# Shaping a minibinder for dephospho-CoA kinase

Dephospho-CoA kinase catalyzes the last step in making coenzyme A. The site addressed here was largely helical, with nonpolar side chains set among charged and polar ones.

Target sequence: MHATPIIALTGGIGCGKSFVAQLLLEENIEVYDCDAAAKRIILTQPAIQTQLQQLVGERLFKDGVLRKEMLTTFIQQSEQHKMAVNNIVHPAVAADFLSSGLHWFESAILFESGFYRRLHIDKIIGVTAPPDVRIARIMQRNHISRSQAEAWIASQMAQEEIIAQCDYIIRNDGQADLKQQLRSLLQWI

Starting minibinder, 66 residues: MDDRRLNPKERRVFLLMFRSYAKYSPESVKEAYREFRRFFVRLLESGKSPDDILMDYIIFRLYRPN

Backbone model:
Amino acid sequence: MHATPIIALTGGIGCGKSFVAQLLLEENIEVYDCDAAAKRIILTQPAIQTQLQQLVGERLFKDGVLRKEMLTTFIQQSEQHKMAVNNIVHPAVAADFLSSGLHWFESAILFESGFYRRLHIDKIIGVTAPPDVRIARIMQRNHISRSQAEAWIASQMAQEEIIAQCDYIIRNDGQADLKQQLRSLLQWI
Amino acid sequence: MDDRRLNPKERRVFLLMFRSYAKYSPESVKEAYREFRRFFVRLLESGKSPDDILMDYIIFRLYRPN
Repeated sequence: MHATPIIALTGGIGCGKSFVAQLLLEENIEVYDCDAAAKRIILTQPAIQTQLQQLVGERLFKDGVLRKEMLTTFIQQSEQHKMAVNNIVHPAVAADFLSSGLHWFESAILFESGFYRRLHIDKIIGVTAPPDVRIARIMQRNHISRSQAEAWIASQMAQEEIIAQCDYIIRNDGQADLKQQLRSLLQWI
Repeated sequence: MDDRRLNPKERRVFLLMFRSYAKYSPESVKEAYREFRRFFVRLLESGKSPDDILMDYIIFRLYRPN
């Protein structure tokens, strides 16, 4: 039996997953940030950089510096190109997490990206919010129209599909007592 | 009318990202451009370099659903 379970924290855009992670940190629970880790791994790990060069082109790194426009252009060519990059980066993130000593990680697109298949996960925690709350948060933070915020939400897996795959739901609607929900969650684990 | 001018590197990053934004925007291309330019300029004003913005965009695109 492992000493501590592995917990994934997920939730769509506008749900406030990062605020939940801040509250967990107040409880001395550090949540591994998969996005930050992917960035660090691409920019600093020679083995990963070599694999990316073999895929994208030898010129992808110049004097150890990533040519970000070149990588962006490659990813934008097709879903297959994006998936090829992900097949290099995602396993590296999973391995880095397992070596980190942390037991919680966050991923906004845990299910859509297939990342959940790269790890054994004991519990999946979904952060949710009502559609109108999500739209308002996205509009306010990004200074975009309602129709654009709706398009961003629609580009992701439906919240109902995410909920159906989670073990526990935290409701971040601006009215529910979030700290109480976290205390209940932590007693459960 | 304060239009912060974009230097060549900022312009290149803007255009790379705008292609995706315009593709999924329900607005006219002209309106999508104005909205995205305002968003992009606010990222620059928050202290992010064009390289930082593009790196965050790469990570966002990698983790997007199929």

At the start, the binder's third helix lay against target residues including A38, K39, K68, I75 and N86. Its first helix reached the target's E69 and Q148, and its second met the target's N142 and H143.

Every structure and effect described here came from a computer prediction, not a measurement. Each mutant was made from the best design so far, and swap positions always refer to the binder.

## 1. Positions 42 and 62

Swapping R to S at position 42 and L to S at position 62 was predicted to leave the target held far more weakly. R42 had rested against the target's H143, and L62 had nestled among its I75, V85 and N86. Serine offers much less surface than either, a plausible cause, but the mutant had no reliable pose to inspect.

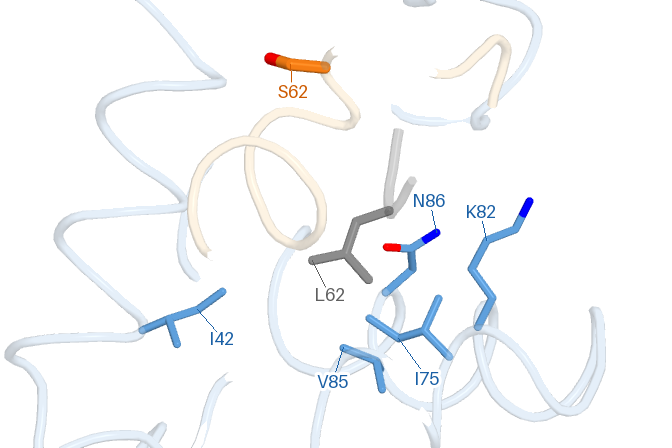
L to S at position 62, overlaid on the earlier pose, with the old side chain gray, the new one orange and target residues including I75, V85 and N86 blue. Each close-up shows one of several predicted models, with close polar atoms joined by dashes; the discussion ignores those that don't recur across predictions.

## 2. Positions 21 and 62

Y to N at position 21 with L to V at position 62 yielded a binder expected to grip less firmly than the starting design. N21 lost tyrosine's contacts with the target's Q148 and W152. V62 kept the backbone hydrogen bond to the target's N86 but none of leucine's packing. Both replacements seemed too short to reach their partners.

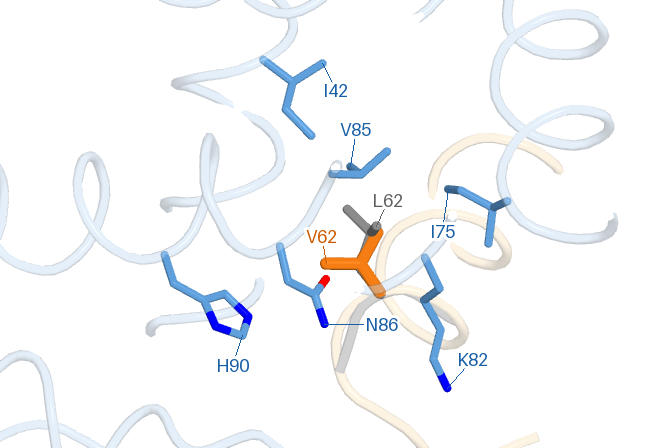
L to V at position 62, near the target's I75, V85 and N86.

## 3. Positions 62 and 63

L to Q at position 62 and Y to S at position 63 sharply weakened predicted affinity. Q62 still met the target's V85 and N86 but lost I75, while S63 kept the target's I109 but lost H90. Polar side chains probably made poor substitutes for leucine and an aromatic ring on this partly greasy surface.

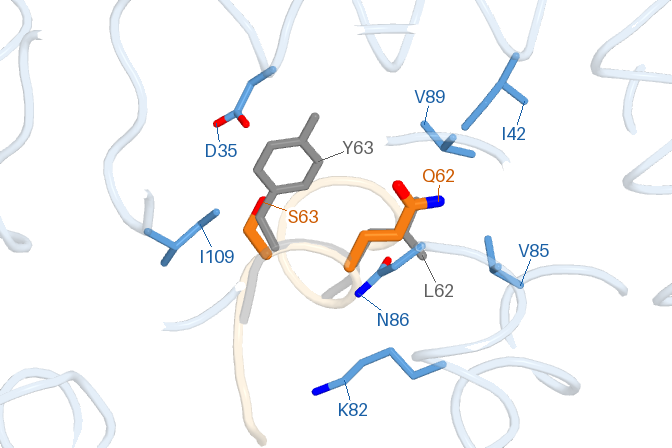
L to Q at position 62 and Y to S at position 63, with the target's V85, N86 and I109.

## 4. Positions 16, 55 and 56

With L to A at position 16, M to V at position 55 and D to N at position 56, the modelled hold was far weaker. No dependable pose emerged. L16 had lain against the target's E69 and T72, M55 had reached its I42, L43 and L66, and D56 had formed a salt bridge with its K39. Lost reach, lost charge or both could have been responsible.

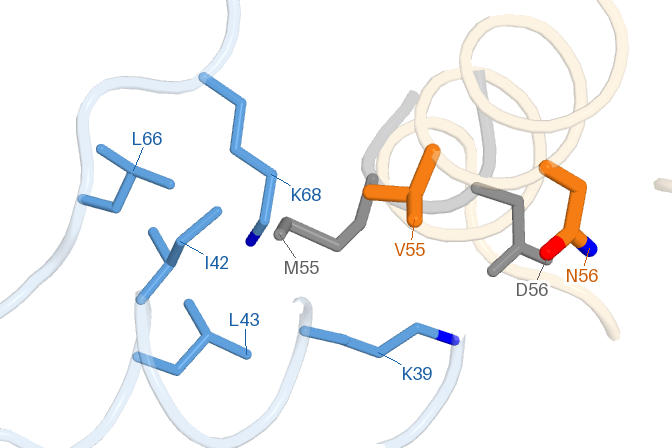
M to V at position 55 and D to N at position 56, overlaid on the earlier pose beside the target's K39, L43 and L66.

## 5. Positions 61 and 63

R to M at position 61 and Y to F at position 63 produced a binder predicted to grip more firmly. R61 had only grazed the target, whereas M61 settled onto its T72 and I75 and made a backbone hydrogen bond to its K82. F63 retained the target's H90 and I109 and added A38, and the binder's L62 gained a backbone hydrogen bond to that same H90.

Shedding a charge and a hydroxyl may have let this end of the helix sit more snugly, though neither swap was tested alone. Both were carried forward.

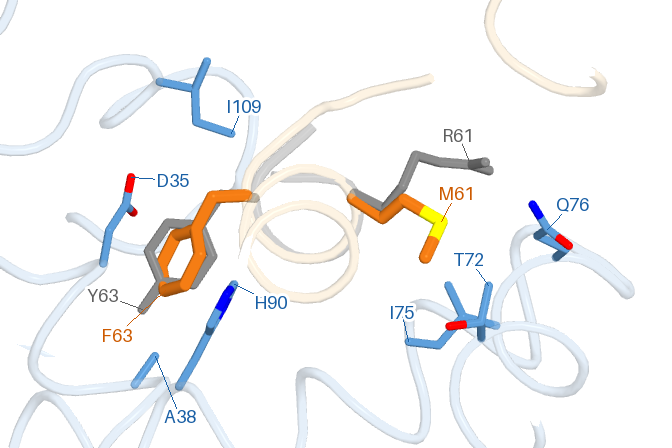
R to M at position 61 and Y to F at position 63, with the target's A38, T72, I75 and H90.

## 6. Positions 26, 55 and 66

P to T at position 26, M to F at position 55 and N to D at position 66 lowered computed affinity relative to mutant 5. T26 lost proline's contact with the target's S147, while F55 touched the same residues as methionine had. D66 gained a salt bridge to the target's K82 but sat near its E79, where repulsion may have offset the benefit.

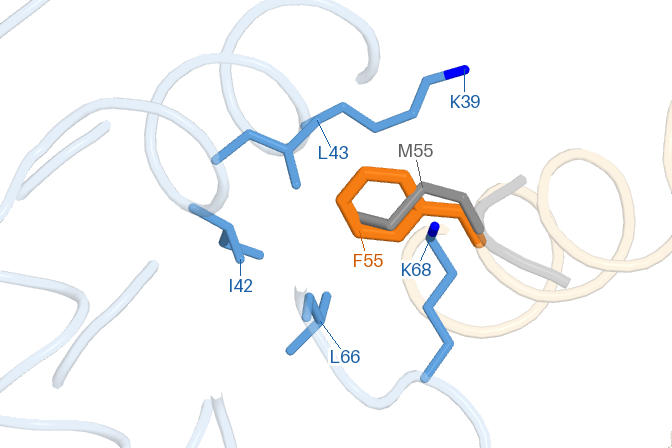
M to F at position 55, among the target's K39, I42, L43, L66 and K68.

## 7. Positions 58 and 59

After swaps of I to Q at position 58 and I to L at position 59, the target was expected to be held much more loosely. I58 had contacted the target's K68 and L71, and I59 its D35, A38 and K39. The mutant could not be placed with confidence. A polar amide beside the target's L71 was one possible problem, and altered branching at position 59 another.

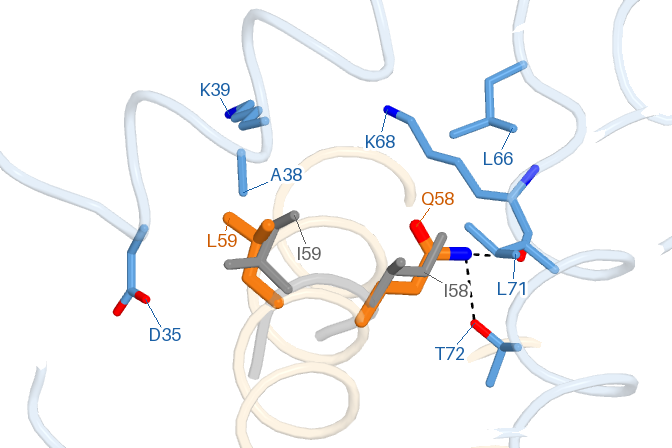
I to Q at position 58 and I to L at position 59, with the target's A38, K39, K68 and L71.

## 8. Positions 12 and 54

R to M at position 12 and L to R at position 54 gave a far weaker predicted grip, with no trustworthy pose. R12 had formed a salt bridge with the target's E69, which methionine cannot do. L54 had lain across the target's K68, E69 and T72, so arginine may also have brought unwelcome positive charge near that lysine.

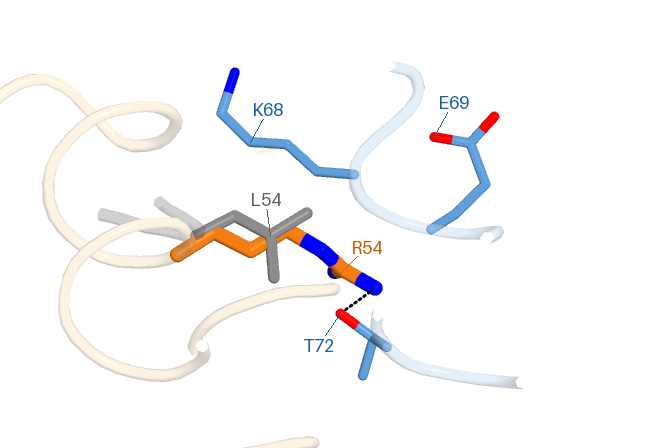
L to R at position 54, by the target's K68, E69 and T72.

## 9. Positions 61 and 64

M to Y at position 61 and R to Y at position 64 left predicted affinity about where it was. Y61 kept the target's I75 and traded T72 for packing against Q76 and K82. Y64 gave up a hydrogen bond to the target's S155 but met its A108, I109 and Q156. Gains and losses apparently balanced, and mutant 5 remained the best design so far.

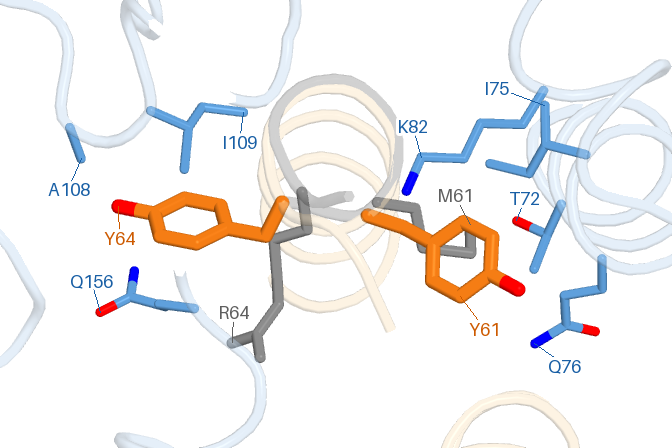
M to Y at position 61 and R to Y at position 64, with the target's I75, Q76, A108 and I109.

## 10. Positions 16 and 60

With L to V at position 16 and F to H at position 60, the computed hold on the target weakened. V16 kept the target's T72 and Q76 but fell short of E69. F60 had leaned on the target's W152, which the smaller, more polar histidine scarcely reached. Either loss of packing could have mattered.

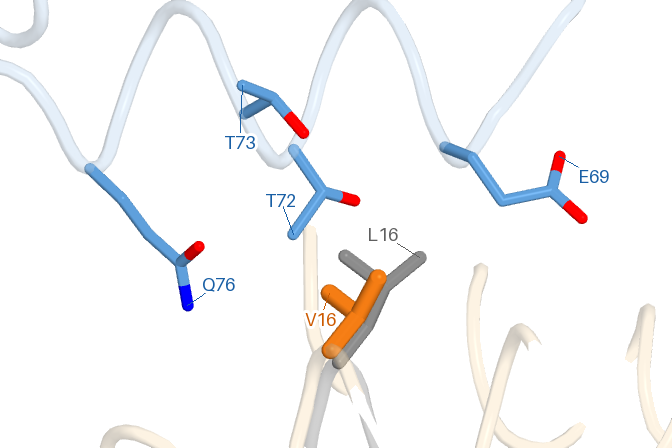
L to V at position 16, near the target's E69, T72 and Q76.

## 11. Positions 54 and 64

L to W at position 54 and R to H at position 64 yielded a binder predicted to grip less firmly. W54 hydrogen-bonded to the target's T72, and H64 exchanged a bond to the target's S155 for contact with I109. Meanwhile, the binder's L16 and Y57 lost contacts around the target's E69, T72 and Q76, suggesting that bulky tryptophan may have crowded its neighbors.

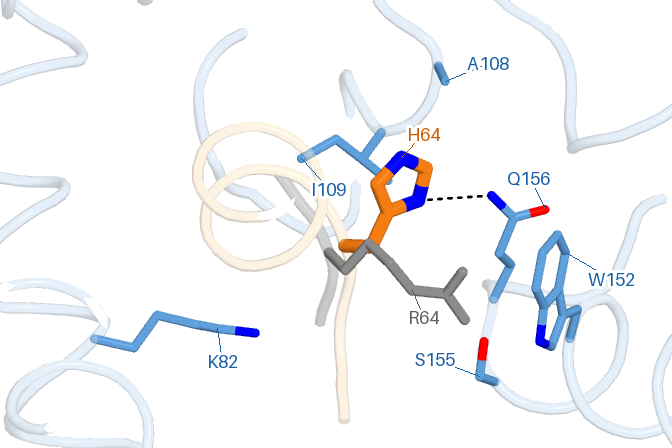
R to H at position 64, with the target's K82, I109 and S155.

## 12. Positions 16, 63 and 64

L to Y at position 16, F to M at position 63 and R to H at position 64 improved predicted affinity. Y16 preserved leucine's contacts and added a hydrogen bond to the target's T73. Flexible M63 left the target's I109 for C34 and D35 while keeping A38 and H90. H64 dropped arginine's bonds to the target's K82 and S155, instead bonding to D35 and touching A108.

The same histidine had sat differently in mutant 11, so its role probably depended on its neighbors. All three swaps were carried forward as the best design so far.

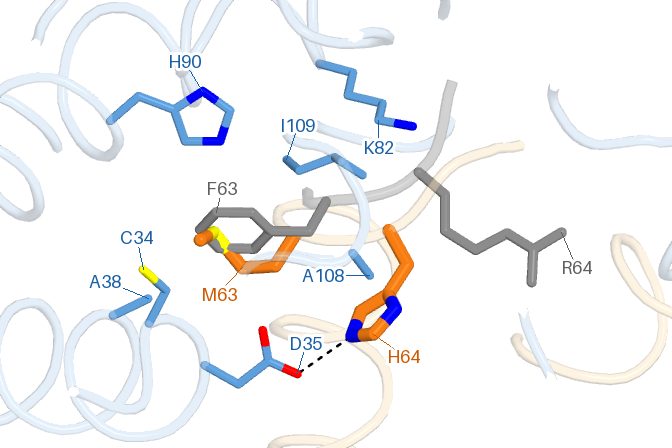
F to M at position 63 and R to H at position 64, with the target's C34, D35, H90 and A108.

## 13. Positions 25, 39 and 63

Adopting S to H at position 25, F to N at position 39 and M to L at position 63 was predicted to loosen the hold greatly. H25 lost serine's hydrogen bond to the target's Q148, and the binder's nearby Y21, P26 and E27 also lost contacts, hinting at a disturbed loop. N39 replaced packing on the target's N142 with a bond to its backbone. L63 reached the target's F115 but left A38 and H90.

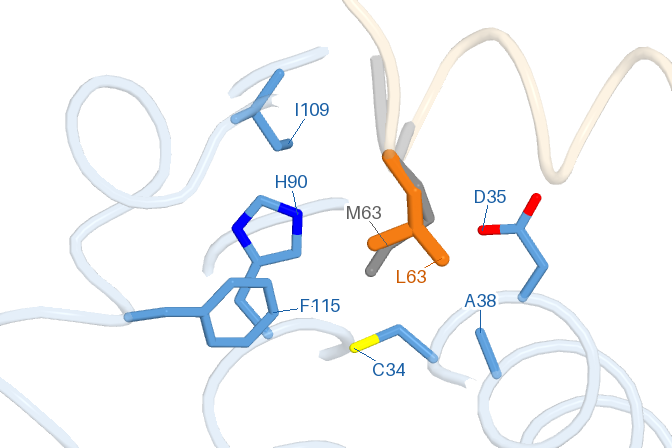
M to L at position 63, near the target's A38, H90 and F115.

## 14. Positions 19 and 61

R to K at position 19 and M to L at position 61 gave a modelled grip about as firm as mutant 12's, and were not kept. Position 19 hardly engaged the target either way. L61 lost the target's T72 but retained I75 and the backbone bond to K82, so another nonpolar side chain seemed adequate there.

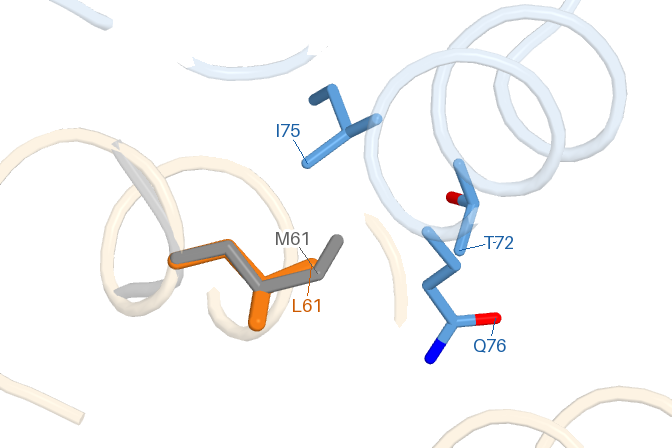
M to L at position 61, beside the target's T72, I75 and Q76.

## 15. Positions 35, 54 and 62

E to D at position 35, L to Q at position 54 and L to I at position 62 cut computed affinity steeply. The binder's shorter D35 lost a hydrogen bond to the target's Q148. Q54 bonded to the target's T72 but no longer covered E69. I62 kept the target's I75 and V85 and gained V89, yet lost both packing and a backbone bond with N86. Even leucine's isomer appeared to fit differently.

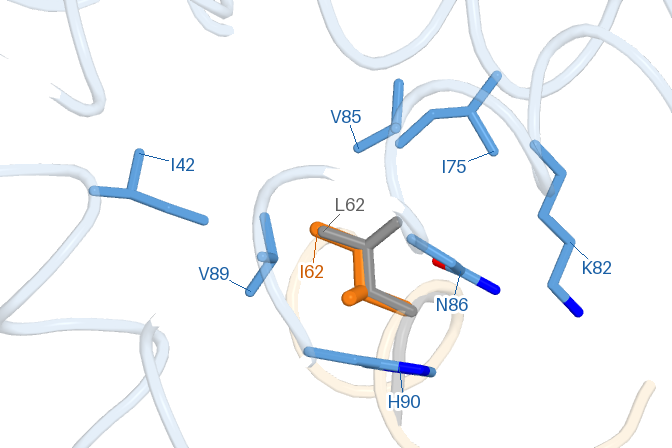
L to I at position 62, among the target's I75, V85, N86 and V89.

## 16. Positions 21, 24 and 42

With Y to F at position 21, Y to V at position 24 and R to Y at position 42, the target was expected to be held about equally tightly. F21 lost the hydrogen bond to the target's Q148 but lay against it and I144. V24 let go of the target's S155, and Y42 met its H143 as arginine had. These positions seemed tolerant, but the swaps were not kept.

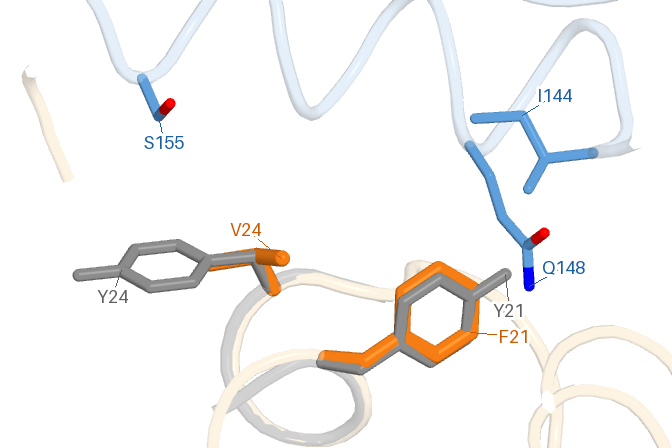
Y to F at position 21 and Y to V at position 24, with the target's I144, Q148 and S155.

## 17. Positions 19, 21 and 59

R to K at position 19, Y to F at position 21 and I to V at position 59 produced much the same predicted grip as mutant 12, which stayed in place. K19 just brushed the target's Q76, and F21 again met its I144 and Q148. V59 lost the target's A38 but kept its D35 and K39, suggesting that a slightly smaller branched side chain sufficed.

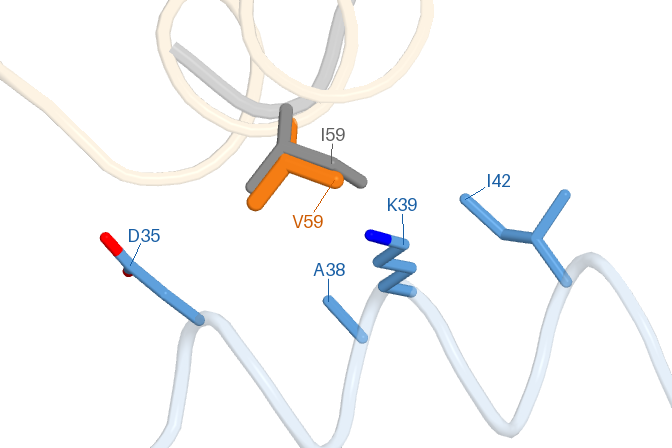
I to V at position 59, near the target's D35, A38 and K39.

## 18. Positions 25, 54 and 62

S to Y at position 25, L to K at position 54 and L to V at position 62 greatly reduced predicted affinity. Y25 traded the bond to the target's Q148 for contact with A151. K54 lost the target's T72 and put a like charge beside its K68. V62 touched the target's V89 but left I75, V85 and N86. Any of these could have contributed.

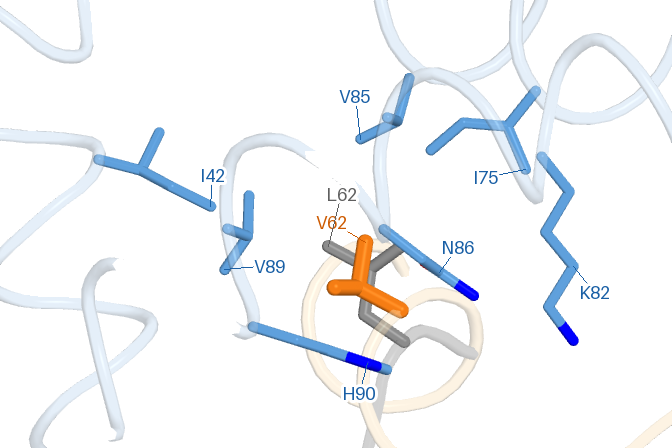
L to V at position 62, with the target's I75, V85, N86 and V89.

## What this target wants from a binder

Mutant 12 was the best overall, predicted to bind far better than the start. It carried L to Y at position 16, R to M at position 61, Y to M at position 63 and R to H at position 64.

Final sequence: MDDRRLNPKERRVFLYMFRSYAKYSPESVKEAYREFRRFFVRLLESGKSPDDILMDYIIFMLMHPN

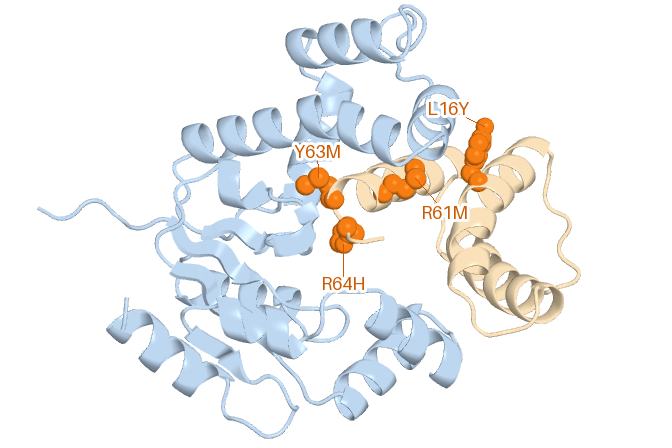
The final complex, with the target pale blue, the binder pale orange and side chains changed from the start as orange spheres.

The predictions favored a nonpolar face on the binder's third helix, built from L54, M55, I58, I59, F60, M61, L62 and M63. Every mutant that replaced leucine at position 54 or 62 fared worse, although always alongside other swaps. Position 61 was more forgiving, accepting leucine or tyrosine against the target's I75, and position 59 tolerated valine.

Around that face, the favored design had well-matched polar partners. The binder's R12 and D56 paired with the target's E69 and K39, while its Y16, S25 and H64 hydrogen-bonded to the target's T73, Q148 and D35, respectively. At position 21, an aromatic ring seemed to matter more than its hydroxyl.

The predictions argued against combinations that put polar or charged side chains at positions 54, 58 or 62, shortened or rebranched L62, enlarged S25, or removed the salt bridges.